Q: What surface does this antibody Fv cover on its target, the uncharacterized protein MTBMA_c00490 from Methanothermobacter marburgensis?

The target sequence is: MEVFDMKSFLGDEVIVRQSSGYSCGPAALATVLRNLGVHCSEAELAELAGTDESGTTMYGLILAATSKGVSARGVRMEISDLRRNHIAFVRYGDTAHYTVVLSVDDRNITLADPAMGRIRIRRDIFSKIFTGNVLVVEREED

The starting Fv is: VH: QVQLVQSGAEVKKPGASVKVSCKASGYTFTRHLMHWVRQAPGQGLEWMGYIFPVNGRTKYNEKFKGKATMTSDTSASTAYMELSSLRSDDTAVYYCARRGVTNQGLAYWGQGTTVTVSS VL: DIVMTQSPSTLSASVGDRVTITCKASQSISDSLAWYQQKPGKAPKLLISDASTLQSGVPSRFSGSGSGTEFTLTISSLQPDDFATYFCQQTESLTLTFGQGTKLEIK

A: It covers a patch of helices and adjoining loops, where charged side chains such as Glu44, Glu47 and Lys68 lie among His39, Leu48, Leu63 and Thr66. Numbering is sequential along each chain, without an antibody scheme. All structures and outcomes here are computed predictions, untested by experiment.

Q: What does heavy-chain R31Y do in CDR-H1?

A: It probably ranks lower than the start. An aromatic ring replaces a positive charge, but neither version docks reliably enough to show what that changes.

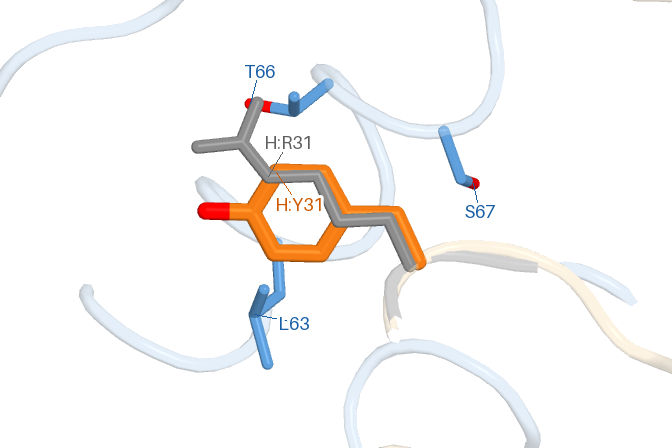
Heavy-chain R31Y near target Leu63, Thr66 and Ser67, with the old binder laid onto the new pose, the old side chain gray, the new one orange and target residues blue. Here and below, any dashes link polar atoms that lie close in one sampled model; the discussion ignores those that don't recur across predictions.

Q: And heavy-chain Y50W with light-chain D31N?

A: This mutant scores below the start. It enlarges a ring in CDR-H2 and removes a charge from CDR-L1, and its placement on the target remains uncertain.

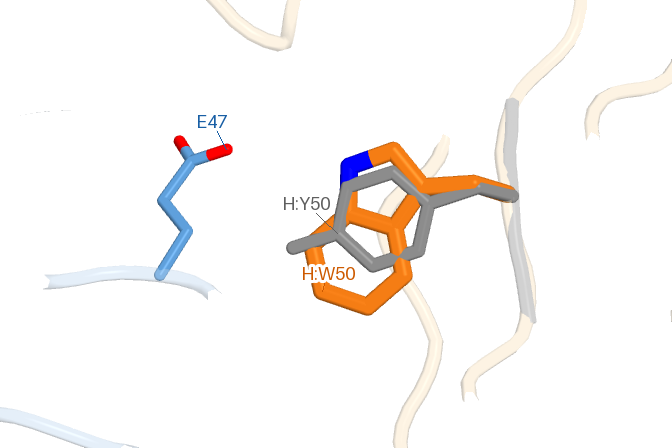
Heavy-chain Y50W beside target Glu47, with the old binder overlaid on the new pose.

Q: How about heavy-chain R99F and Q104R, both in CDR-H3?

A: The pair is predicted to weaken binding. It adds an aromatic ring and moves a positive charge along the loop, with no dependable contacts to explain the result.

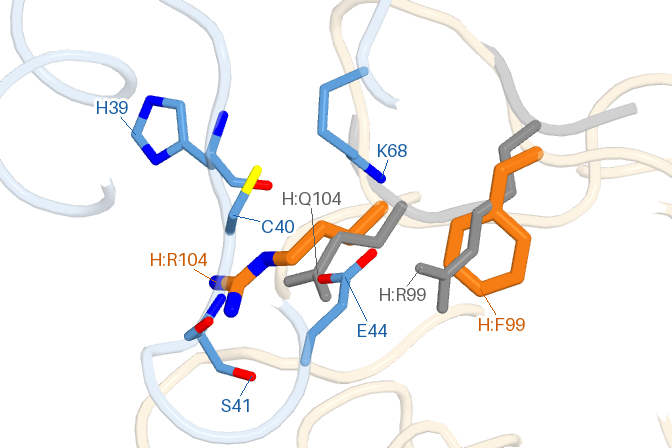
Heavy-chain R99F and Q104R with target His39, Glu44 and Lys68.

Q: What about heavy-chain Q104Y alone?

A: It also ranks lower. Exchanging the flexible amide for a bulky ring leaves the Fv without a settled pose.

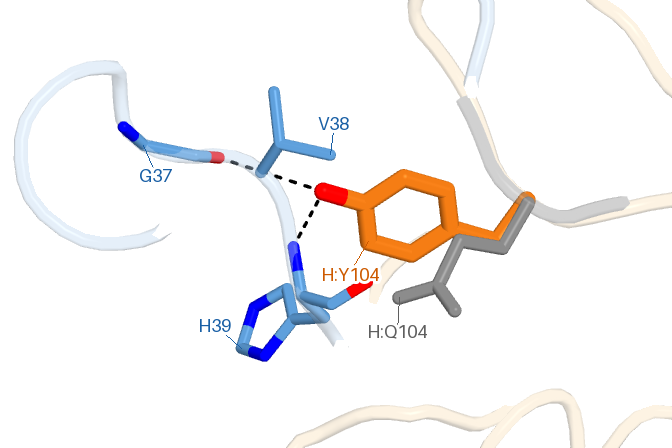
Heavy-chain Q104Y near target Gly37, Val38 and His39, with the old binder overlaid on the new pose.

Q: And heavy-chain Q104R with light-chain E92Q in CDR-L3?

A: The modelled interaction gets weaker, so the start remains the running best. Both substitutions make the Fv more positive, but its position is too uncertain to interpret.

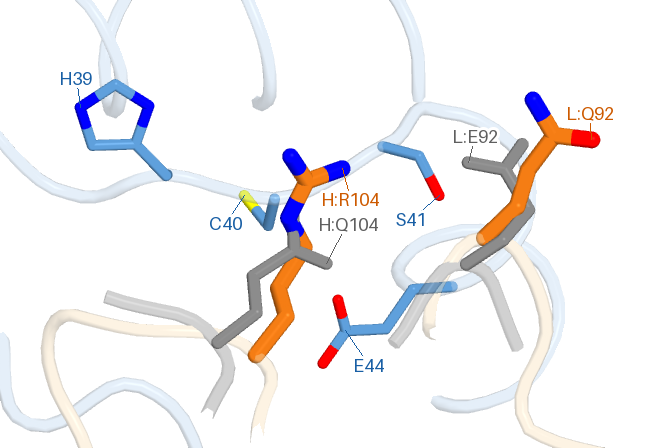
Heavy-chain Q104R and light-chain E92Q with target His39, Ser41 and Glu44.

Q: What happens with heavy-chain V54L and R99K?

A: This mutant ranks far higher and becomes the running best. The Fv now has a well-defined pose. In CDR-H2, Leu54 rests against target Thr66, while in CDR-H3, Lys99 forms a salt bridge with target Glu44, despite the like charge of target Lys68 nearby. Leucine's extra reach and lysine's more compact charged group may both help, but their contributions cannot be separated.

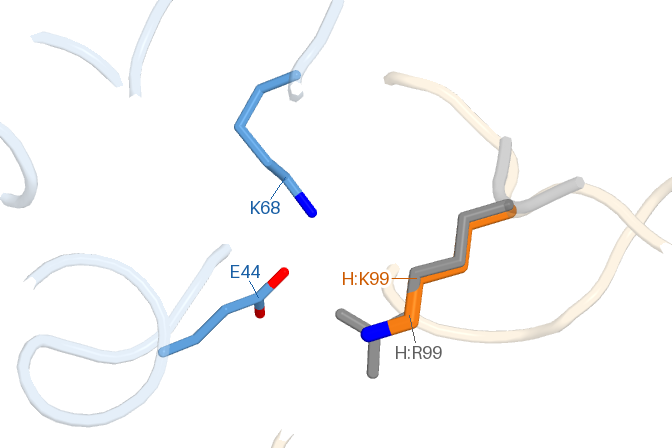
Heavy-chain R99K with target Glu44 and Lys68.

Q: Building on that, what does heavy-chain V101H do?

A: It scores below the running best. This CDR-H3 valine grazes target Gly37, Val38, His39 and Lys68, whereas histidine lies against Gly69 and hydrogen-bonds to Arg139. Other contacts appear too, but heavy-chain Leu33 loses its packing on target Ser67. The larger ring may shift the fit at a cost the new bonds do not repay.

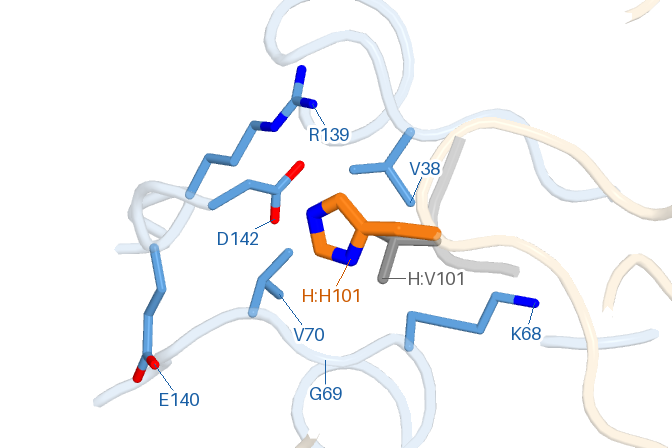
Heavy-chain V101H among target Val38, Lys68, Gly69 and Arg139.

Q: And light-chain E92D?

A: It is predicted to weaken binding. The shorter acid keeps both the charge and the backbone hydrogen bond to target Ser41, so the contacts do not explain the drop.

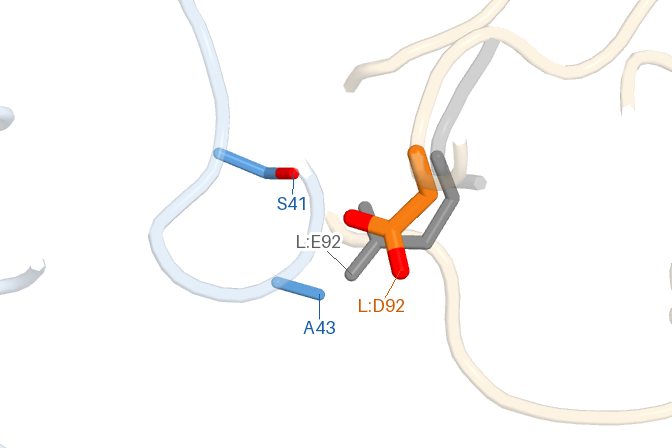
Light-chain E92D beside target Ser41 and Ala43.

Q: How does heavy-chain Q104A fare?

A: It ranks slightly higher and is carried forward. Glutamine packs against target His39 and Cys40, while alanine only brushes His39. Elsewhere, heavy-chain Arg31 gains packing on target Gly69, and heavy-chain Tyr50 gains a hydrogen bond to target Glu47. A small residue here may let the other loops settle closer.

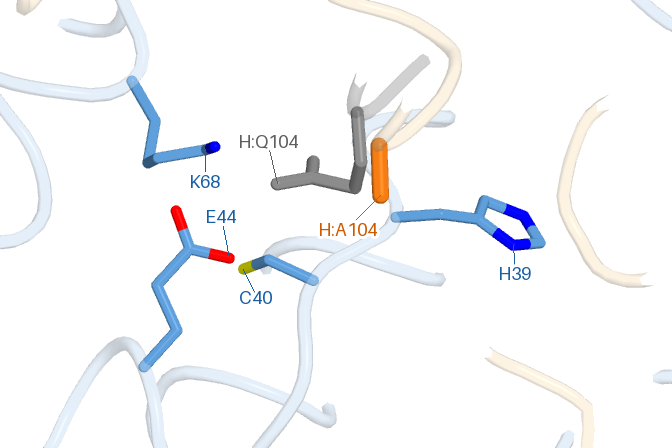
Heavy-chain Q104A with target His39, Cys40, Glu44 and Lys68.

Q: What about heavy-chain R57Y and K59E in CDR-H2?

A: They are predicted to be severely damaging. In the running best, Arg57 hydrogen-bonds to the backbone of target Leu48, and Lys59 packs against target Glu47 and forms a salt bridge with it. The mutant no longer docks reliably. Placing an acid opposite Glu47 plausibly causes repulsion, though losing the arginine may also matter.

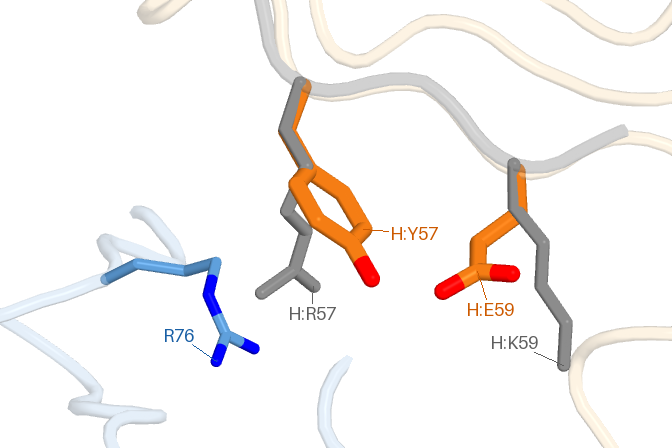
Heavy-chain R57Y and K59E with target Arg76, the old binder overlaid on the new pose.

Q: And heavy-chain L54N?

A: The modelled interaction gets weaker. Both side chains make only light contact with target Leu63 and Thr66 in this comparison. Heavy-chain Arg31 loses its contacts with target Gly69 and Val70, although heavy-chain Thr28 and His32 gain contacts with target Glu140 and Gly69, respectively. A polar amide may suit this partly hydrophobic spot less well than leucine.

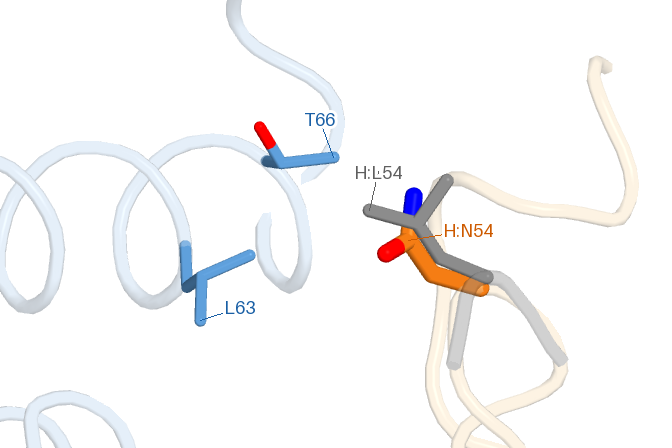
Heavy-chain L54N beside target Leu63 and Thr66.

Q: What comes of heavy-chain L33T with light-chain L94Y?

A: The mutant scores far below the running best. Both leucines, from CDR-H1 and CDR-L3, pack against target Leu48, and the light-chain one also lies along Glu44 and Glu47. With a smaller polar residue on one side and a larger ring on the other, the pose becomes uncertain. This suggests that the hydrophobic cluster matters, without showing which substitution is responsible.

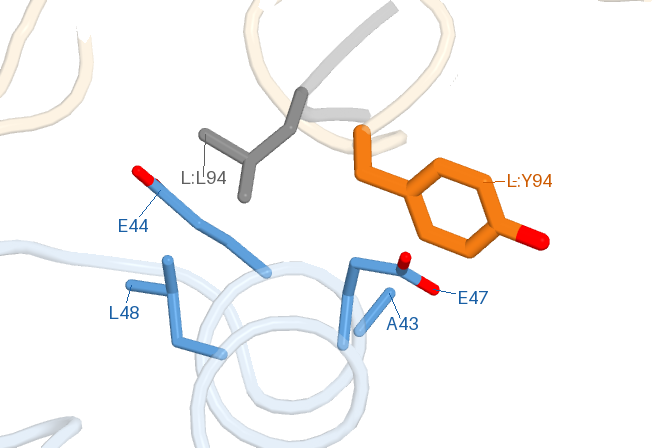
Light-chain L94Y with target Ala43, Glu44, Glu47 and Leu48.

Q: And light-chain T91K?

A: It ranks far lower. This CDR-L3 threonine only skims target Ser41 and Glu44, yet lysine leaves the Fv with no clear placement. There may be too little room for a long, charged side chain, even with an acid nearby.

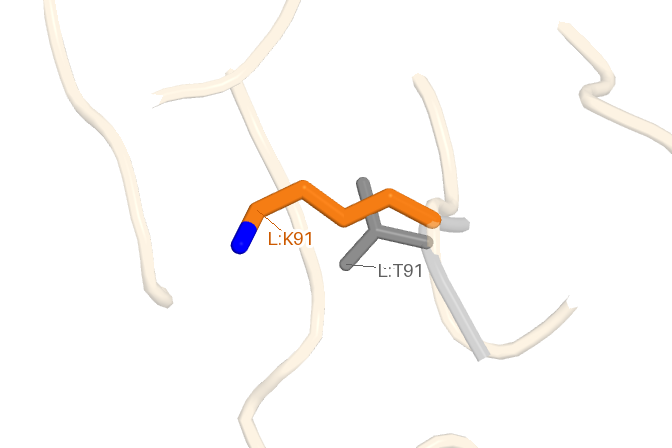
Light-chain T91K, with no target residue close enough to draw.

Q: What does light-chain E92Y do?

A: It is predicted to be tolerated, ranking about level, and the running best stays. The backbone hydrogen bond to target Ser41 survives, and the ring adds packing on Ser41 and Ala43. Heavy-chain Arg31 loses its contacts with target Gly69 and Val70, which may offset that gain.

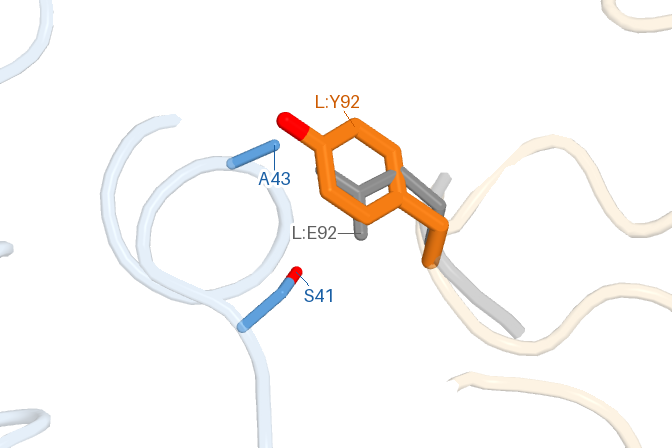
Light-chain E92Y beside target Ser41 and Ala43.

Q: And light-chain D31Y together with E92Y?

A: The ranking is again about the same, and neither is kept. Light-chain Asp31 has no steady target contact, and its replacement just reaches target Lys7, while Tyr92 packs as before. Light-chain Ser52 gains a hydrogen bond to target Asp5, but heavy-chain Arg31, Leu33 and Tyr50 each lose contact with a target partner, so the changes seem to balance.

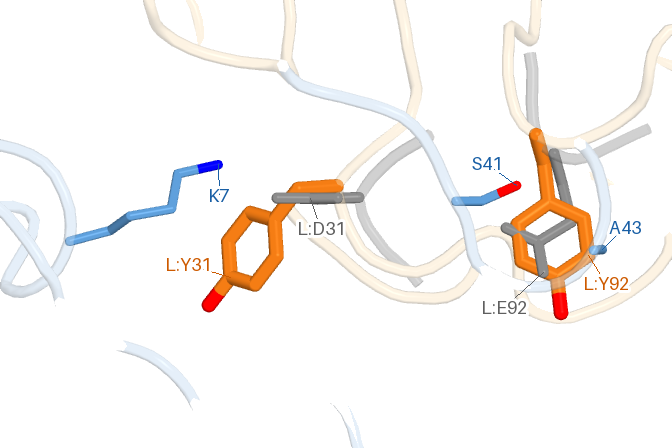
Light-chain D31Y and E92Y with target Lys7, Ser41 and Ala43.

Q: How about heavy-chain V101T?

A: It is predicted to strengthen binding and joins the running best. Valine lightly touches target Gly37, Val38, His39, Lys68 and Arg139, and threonine retains only the touches on Val38 and Lys68. Its neighbour, heavy-chain Thr102, gains a backbone-to-backbone hydrogen bond with target His39. Light-chain Glu92 also gains packing on target Ala43, while heavy-chain Arg31 loses packing on target Gly69. Unlike histidine, threonine adds polarity at roughly valine's size, which may help seat the loop in these polar surroundings.

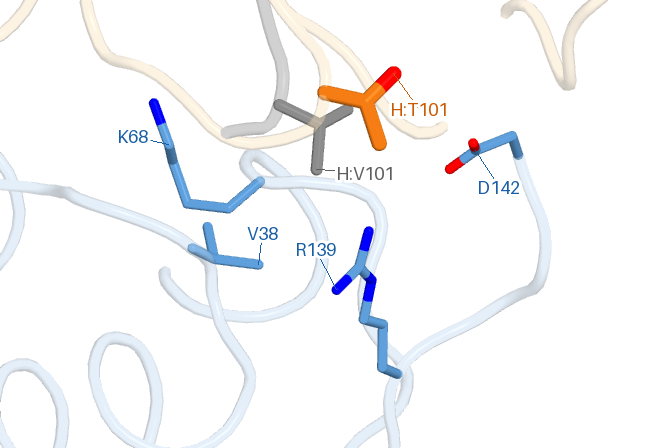
Heavy-chain V101T among target Val38, Lys68, Arg139 and Asp142.

Q: From there, what about heavy-chain L54I?

A: It ranks lower. Leucine packs against target Thr66, whereas isoleucine meets Leu63. New contacts form, including CDR-H3 bonds to target Asp142, but heavy-chain Arg31 loses its backbone hydrogen bond with target Gly69, and light-chain Glu92 no longer packs on target Ala43. Branching nearer the backbone may nudge the Fv into a less favorable position.

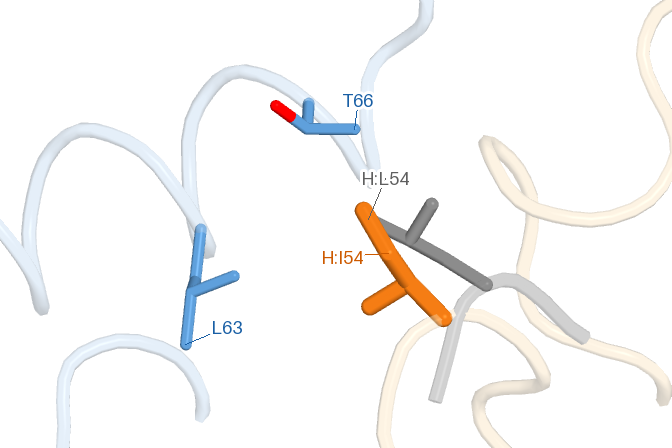
Heavy-chain L54I beside target Leu63 and Thr66.

Q: And heavy-chain R57K with T102G?

A: The modelled interaction gets much weaker. Arg57, which now hydrogen-bonds to the backbone of target Glu47, gives way to a lysine that hardly reaches that residue. Gly102 loses threonine's backbone bond with target His39 and makes only glancing contacts. New light-chain contacts with target Lys7 do not compensate. Lysine's shorter reach and glycine's flexibility could each contribute.

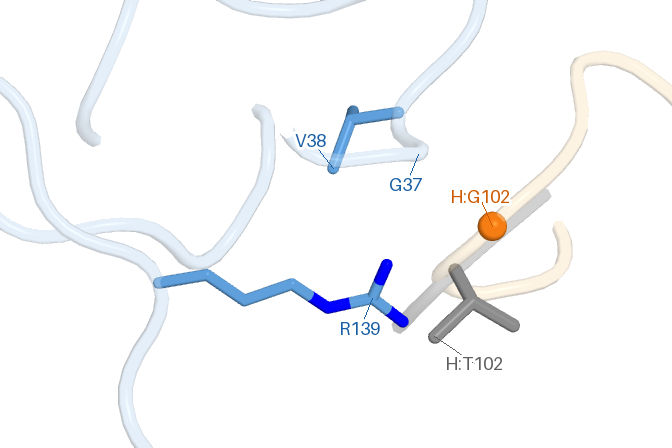
Heavy-chain T102G near target Gly37, Val38 and Arg139.

Q: What does light-chain E92Y do now that heavy-chain Thr101 is in place?

A: It scores about level with the running best and is not kept. Glutamate already has the backbone bond to target Ser41 and packing on Ala43, to which tyrosine adds packing on Ser41. CDR-H1 gains hydrogen bonds to target Ser71 and Glu141, while heavy-chain Tyr50 loses its bond to target Glu47, apparently an even trade.

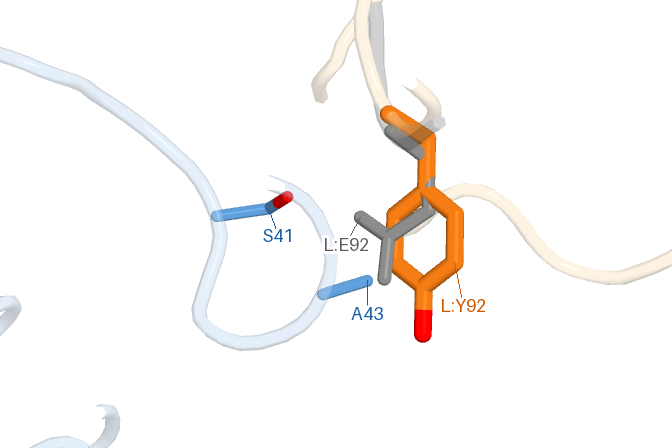
Light-chain E92Y with target Ser41 and Ala43.

Q: Which design is best overall?

A: The one carrying heavy-chain V54L, R99K, V101T and Q104A, with the light chain unchanged. It ranks far above the start, and its interface is confidently predicted.

Its sequence is: VH: QVQLVQSGAEVKKPGASVKVSCKASGYTFTRHLMHWVRQAPGQGLEWMGYIFPLNGRTKYNEKFKGKATMTSDTSASTAYMELSSLRSDDTAVYYCARKGTTNAGLAYWGQGTTVTVSS VL: DIVMTQSPSTLSASVGDRVTITCKASQSISDSLAWYQQKPGKAPKLLISDASTLQSGVPSRFSGSGSGTEFTLTISSLQPDDFATYFCQQTESLTLTFGQGTKLEIK

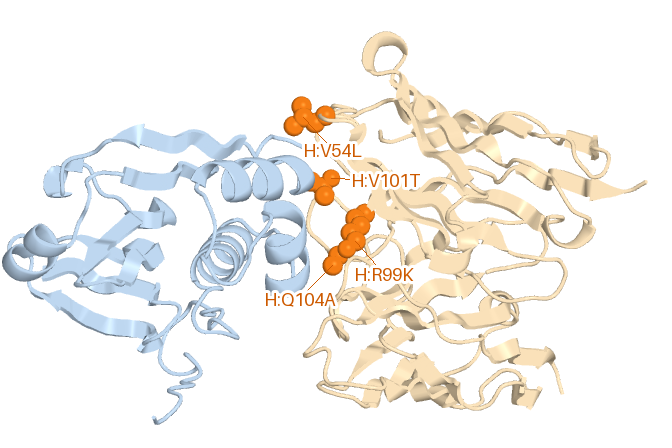
The final complex, with the target pale blue, the binder pale orange and side chains that differ from the start as orange spheres.

Q: So what does this target want from a binder?

A: The predictions favor positive side chains facing its helical acids: heavy-chain Lys99 at target Glu44 and heavy-chain Lys59 at target Glu47, where heavy-chain Tyr50 and Arg57 add hydrogen bonds. They also favor hydrophobic packing, with heavy-chain Leu33 and light-chain Leu94 on target Leu48, and heavy-chain Phe52 and Leu54 on target Thr66. At position 54, leucine outranks both asparagine and isoleucine.

Backbone hydrogen bonds hold the adjoining target loops, linking heavy-chain Thr102 to His39, light-chain Glu92 to Ser41, and heavy-chain Arg31 to Gly69. That arginine also forms a salt bridge with target Glu140. Within CDR-H3, the predictions prefer a small polar threonine at 101 and, slightly, alanine at 104. Light-chain position 92 accepts tyrosine without benefit, but fares worse with aspartate.

They argue most strongly against lysine at light-chain 91 and against the paired substitutions that disturb the contacts around target Glu47, Leu48 and His39, though the blame within each pair is unresolved. Extra peripheral contacts bring no predicted advantage in these mutants unless the overall fit improves too.